# Tuning a nanobody against a MarR-type helix-turn-helix protein

The target is an HTH MarR-type domain-containing protein from Oscillospiraceae, and the sequence shown may be a single domain of it. The site is a largely helical surface that mixes hydrophobic and charged side chains, and the binder is a 116-residue nanobody.

Target sequence: MTTIQEFNQIDGRISSLYHAAALKMGLSDSEFRILYTLAVNAPGYLQSALREATGMGRSTVNSALKKLEREGILTLSPGSGRHTCVSLTAQGHRLAERTVCRLIRLEDRIYAGWTAEEQALLLRLNRDFTEKLEAIVASL

Starting nanobody: QVQLVESGGGLVQPRGSLRLSCAASGFTFHLYDMSWYRQAPGKEREMVSTIGWFDGETNYSDSVKGRFTISRDNAKNTVYLHMNSLKPEDTAVYYCNARNEFMSPWGQGTQVTVSS

Nothing here has been measured: structures and outcomes alike are computed. Residues are numbered sequentially along each chain, with no antibody numbering scheme. Each round mutates the working design, meaning the best nanobody so far.

## Round 1: Thr28→His + Gly52→Ser

In the binder's CDR1, Thr28 rests against target Ile104 and hydrogen-bonds to target Asp108 through both backbone and side chain. Gly52, in CDR2, makes no lasting contact. True or false: this double mutant is predicted to outperform the starting nanobody in binding the target.

Prediction: True, and it becomes the working design. His28 keeps the threonine's interactions and adds packing against target Val40 and Asp108, while binder His30 settles against target Ala39. Ser52 makes no lasting contact either. The larger ring plausibly covers more surface while still hydrogen-bonding, but the two mutations' effects cannot be separated.

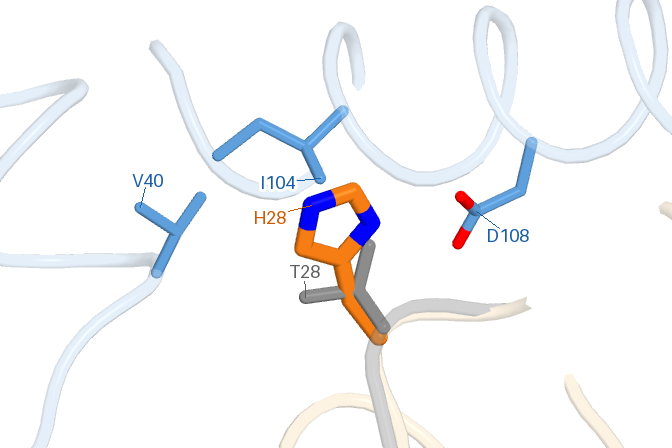
Thr28→His beside target Val40, Ile104 and Asp108, with the old side chain gray, the new one orange and target residues blue. Here and below, any dashes link polar atoms that lie close in one sampled model; some don't hold up in repeat predictions, and the text doesn't count them.

## Round 2: Phe27→Tyr + Phe102→Val

Binder Phe27, in CDR1, touches target Asp108. Phe102, in CDR3, lies across target Arg102, Arg105, Leu106 and Arg109. Is predicted binding better after both mutations, or not?

Prediction: It is far worse, and the pair is dropped. The variant cannot be placed reliably on the target. Valine may be too small to span the leucine and arginine side chains, though either mutation could contribute.

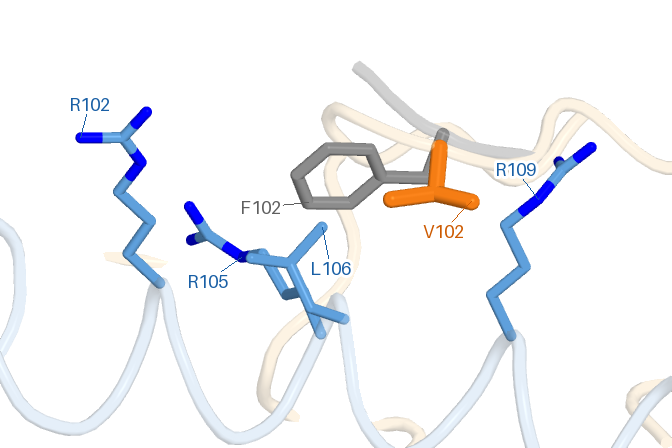
Phe102→Val with target Arg102, Arg105, Leu106 and Arg109.

## Round 3: Leu31→His + Tyr32→Asn

In CDR1, Leu31 nestles against target Cys101, Ile104 and Arg105, and Tyr32 hydrogen-bonds to target Asp108. Do histidine and asparagine here make the nanobody bind better in the model?

Prediction: No, modelled binding is much worse, so the working design stands. No dependable complex emerges. Histidine may be too polar for leucine's greasy patch and asparagine too short to reach the aspartate, but neither is tested alone.

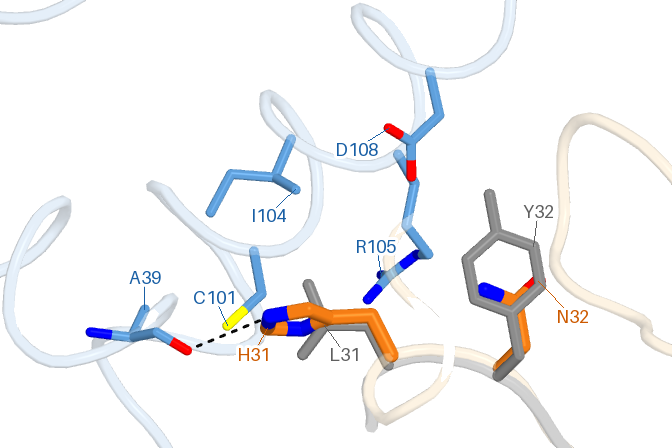
Leu31→His + Tyr32→Asn with target Ala39, Cys101, Ile104, Arg105 and Asp108.

## Round 4: Phe54→Tyr

Phe54, in CDR2, leans on target His93 and Glu97. True or false: the tyrosine variant is expected to bind better than the working design.

Prediction: False, the two roughly tie, and Phe54 stays. Tyr54 touches target Glu97 but no longer His93. The ring seems to serve about equally well with or without a hydroxyl.

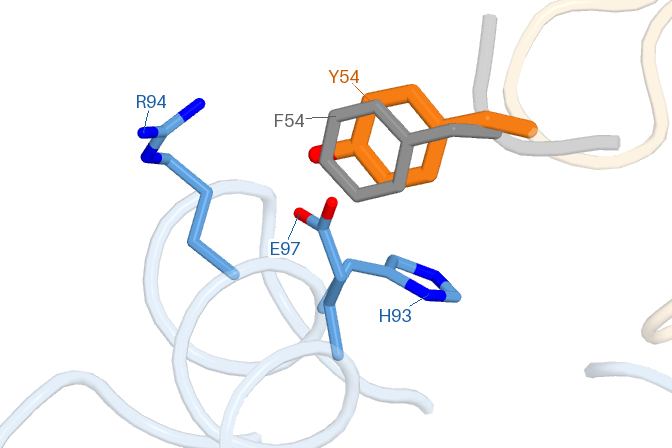
Phe54→Tyr with target His93, Arg94 and Glu97.

## Round 5: Trp53→His

Trp53, also in CDR2, lies against target Glu97 and Cys101. Is computed binding better with histidine there, or not?

Prediction: Better, yes, and His53 joins the working design. It trades tryptophan's packing for a hydrogen bond to target Glu97, while binder His30 loses its packing against target Ala39. A compact polar ring probably suits the carboxylate better than a bulky indole does.

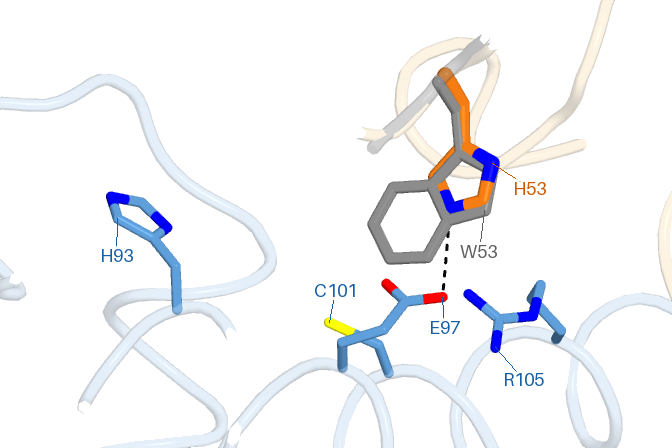
Trp53→His with target His93, Glu97, Cys101 and Arg105.

## Round 6: Phe54→Asn

In the working design, Phe54 now covers target His93, Arg94 and Glu97. Does asparagine improve predicted binding?

Prediction: No, it is predicted to bind worse, so Phe54 is kept. Asn54 has no consistent contact with the target, probably because a short amide cannot cover the stretch of helix that the ring does.

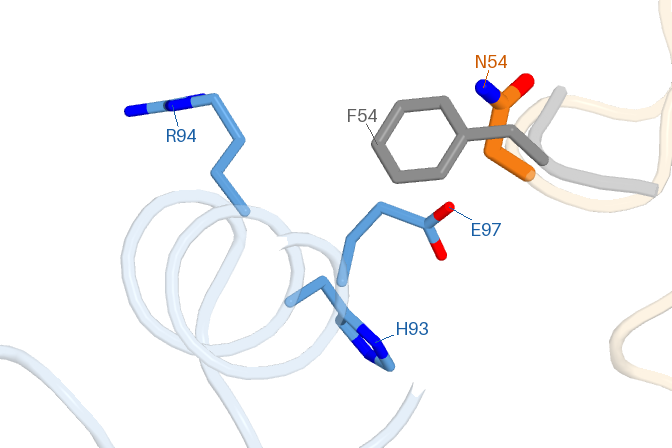
Phe54→Asn with target His93, Arg94 and Glu97.

## Round 7: Phe54→Lys

Lysine puts a long, positive side chain where binder Phe54 meets target His93, Arg94 and Glu97. True or false: this variant would outperform the working design in modelled binding.

Prediction: False, it would underperform, and it is set aside. Lys54 touches only target Glu97 and forms no salt bridge. Tyrosine has the same lone partner without a penalty, which suggests that a flat aromatic face is what counts here.

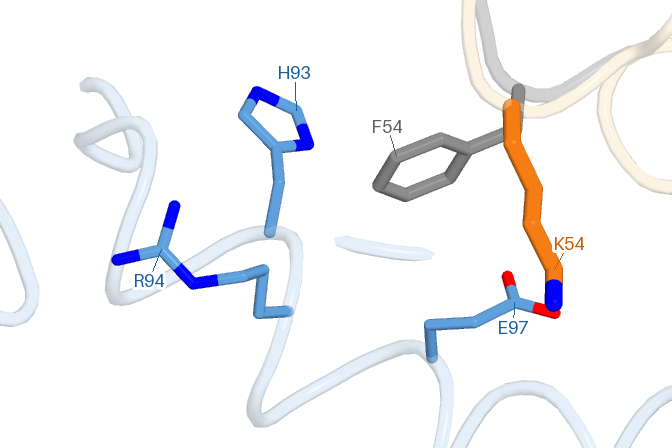
Phe54→Lys with target His93, Arg94 and Glu97.

## Round 8: His53→Asp

Binder His53 hydrogen-bonds to target Glu97. Is binding expected to be better after a change to aspartate, or not?

Prediction: It is expected to be far worse, and His53 remains. The model finds no convincing bound arrangement. A likely cause is repulsion between the new carboxylate and target Glu97, along with the loss of a hydrogen-bond donor.

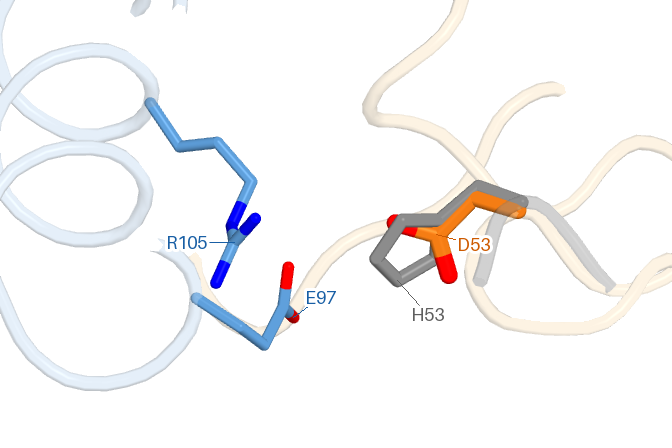
His53→Asp, overlaid on the earlier design's pose, with target Glu97 and Arg105.

## Round 9: Leu31→Gly + Glu101→Asp

Binder Leu31 contacts target Cys101, Ile104 and Arg105, and Glu101, in CDR3, forms a salt bridge with that same arginine. Does shortening both residues improve computed binding?

Prediction: No, computed binding falls sharply, and neither mutation is kept. The nanobody's placement becomes uncertain. Glycine removes the hydrophobic side chain and may loosen the loop, while aspartate may fall short of the arginine. Their shares of the loss are unknown.

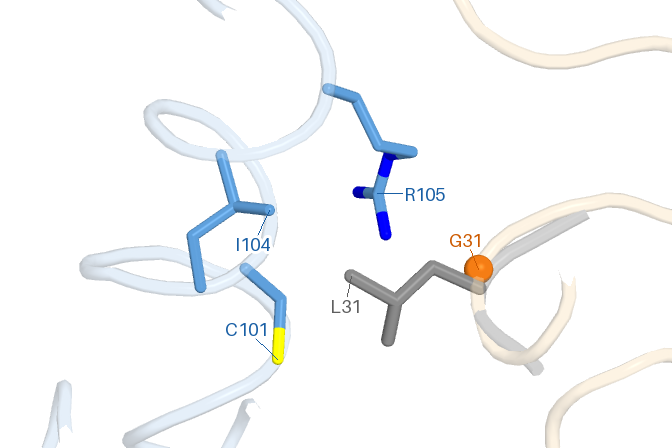
Leu31→Gly, overlaid on the earlier design's pose, with target Cys101, Ile104 and Arg105.

## Round 10: Asn100→Ser

Asn100, in CDR3, sits against target Arg105. True or false: the serine variant is predicted to bind better than the working design.

Prediction: True, and Ser100 is carried forward. It still touches target Arg105, and the new contacts appear around it. Binder Leu31 gains a backbone hydrogen bond to that arginine, binder Tyr32 packs against it, and binder Glu101 adds a salt bridge to target Arg102. The smaller side chain may let its neighbours settle closer.

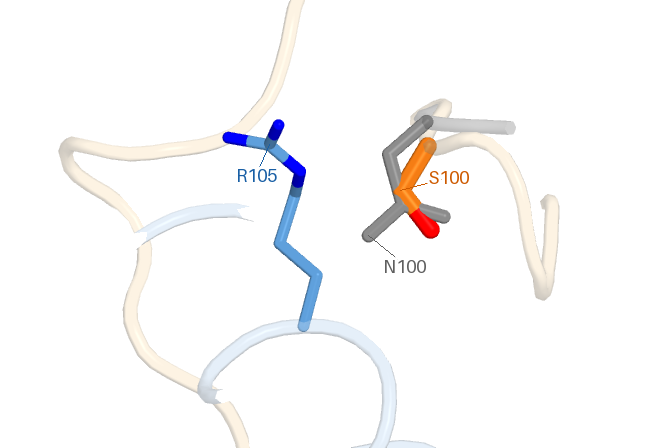
Asn100→Ser with target Arg105.

## Round 11: Phe27→Tyr

Binder Phe27 rests on target Asp108. Is modelled binding better with this mutation on its own, or not?

Prediction: It is worse, so Phe27 stays. Tyr27 still touches target Asp108, and the contacts do not explain the decline. The loss is milder than in round 2, suggesting that Phe102→Val contributes there, although the working design has changed since.

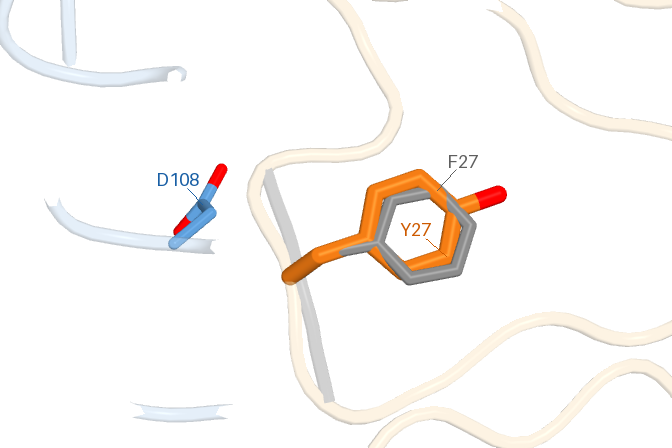
Phe27→Tyr with target Asp108.

## Round 12: His28→Lys

Binder His28 packs against target Val40, Ile104 and Asp108, with backbone and side-chain hydrogen bonds to the aspartate. Does lysine make for better predicted binding?

Prediction: No, predicted binding weakens, and His28 is retained. Lys28 still touches target Val40 and Ile104, and even gains a hydrogen bond to the valine's backbone. With target Asp108, however, only the backbone hydrogen bond survives. Losing the side chain's hold on that aspartate seems to outweigh the gain.

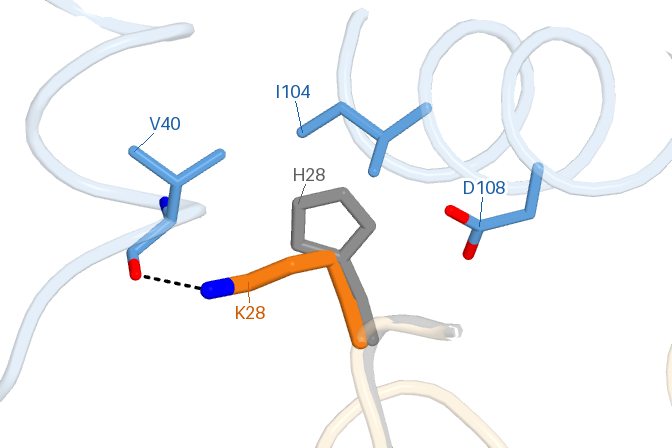
His28→Lys with target Val40, Ile104 and Asp108.

## Round 13: His28→Ile

Isoleucine puts a branched hydrocarbon where binder His28 meets target Val40, Ile104 and Asp108. True or false: this variant would beat the working design in computed binding.

Prediction: False, it would do worse, and it is discarded. Ile28 keeps the packing against target Val40 and Ile104 and the backbone hydrogen bond to Asp108, while binder His30 picks up target Asn41. As with lysine, the side chain no longer engages the aspartate, which is the probable cost.

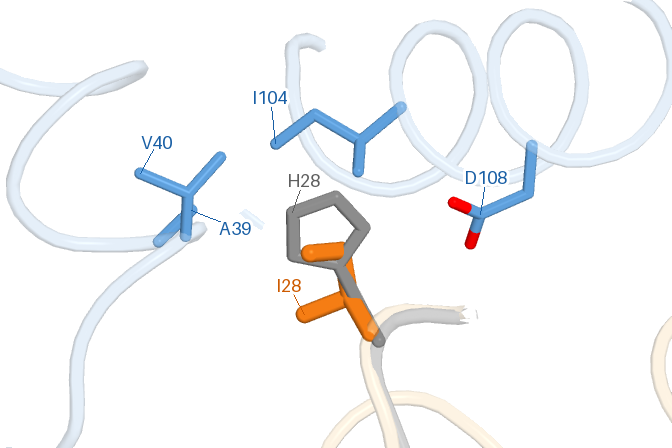
His28→Ile with target Ala39, Val40, Ile104 and Asp108.

## Round 14: Glu101→Ile

Binder Glu101 forms salt bridges with target Arg102 and Arg105. Is predicted binding better with isoleucine, or not?

Prediction: It is much worse, and Glu101 stays. No trustworthy complex is obtained. Isoleucine cannot pair with either arginine, so this single mutation suggests that the salt bridges help anchor the interface.

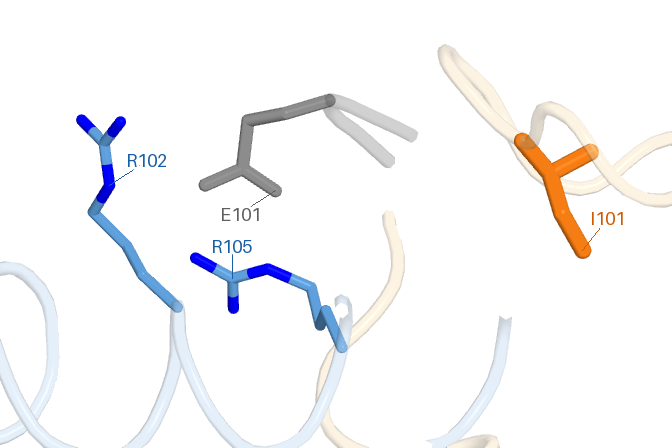
Glu101→Ile, overlaid on the earlier design's pose, with target Arg102 and Arg105.

## Round 15: Tyr32→Asp + Phe54→Arg

Binder Tyr32 lies against target Arg105 and Asp108 and hydrogen-bonds to the latter. Binder Phe54 covers target His93, Arg94 and Glu97. Do these charged replacements improve modelled binding?

Prediction: No, modelled binding is far worse, and the working design is unchanged. The model cannot settle on a bound position. Aspartate may repel target Asp108, and arginine gives up an aromatic ring while bringing positive charge near target Arg94. Either or both could be responsible.

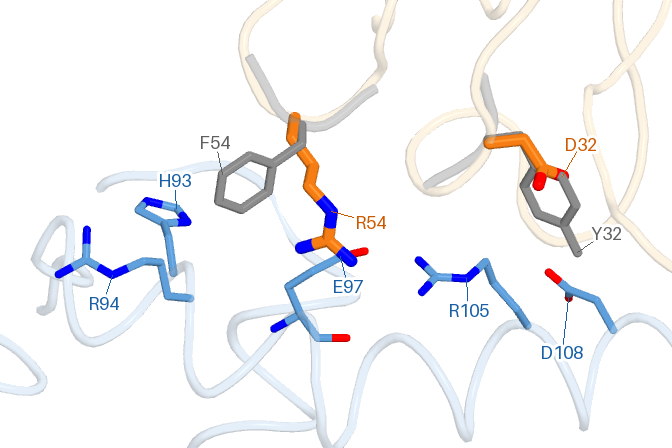
Tyr32→Asp + Phe54→Arg, overlaid on the earlier design's pose, with target His93, Arg94, Glu97, Arg105 and Asp108.

## The resulting design

The best design carries Thr28→His + Gly52→Ser + Trp53→His + Asn100→Ser. It is predicted to bind far better than the starting nanobody, and its interface is modelled with confidence.

Final sequence: QVQLVESGGGLVQPRGSLRLSCAASGFHFHLYDMSWYRQAPGKEREMVSTISHFDGETNYSDSVKGRFTISRDNAKNTVYLHMNSLKPEDTAVYYCNARSEFMSPWGQGTQVTVSS

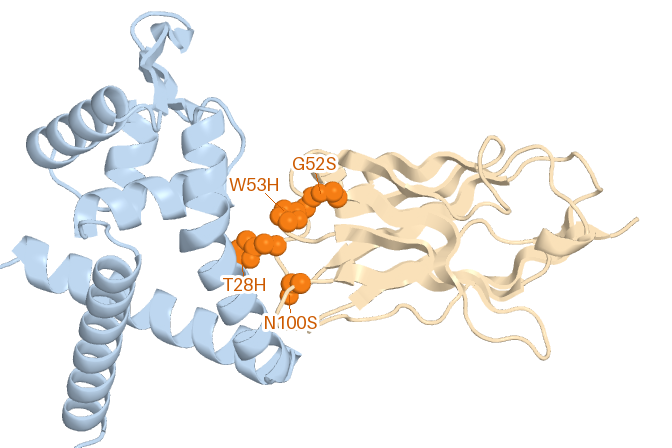
The whole final complex, with the target pale blue, the binder pale orange and the side chains that differ from the start as orange spheres.

## What this target wants from a binder

In CDR1, the predictions favor side chains that engage target Asp108 and cover the nearby hydrophobic surface. Binder His28 does both, Tyr32 adds a hydrogen bond, and Phe27 is preferred to tyrosine. Binder Leu31 covers target Cys101 and Ile104, though the evidence for positions 31 and 32 comes only from paired mutations.

In CDR2, they favor a compact hydrogen-bonding ring, histidine, at position 53 facing target Glu97, and an aromatic ring, phenylalanine or tyrosine, at 54.

In CDR3, they favor a small serine at 100, glutamate at 101 to pair with target Arg102 and Arg105, and probably a large hydrophobic ring at 102.

The predictions argue against placing an acid beside target Glu97 or, less certainly, Asp108. They also disfavor giving up the side-chain hydrogen bond at binder position 28, the ring at 54 or the negative charge at 101.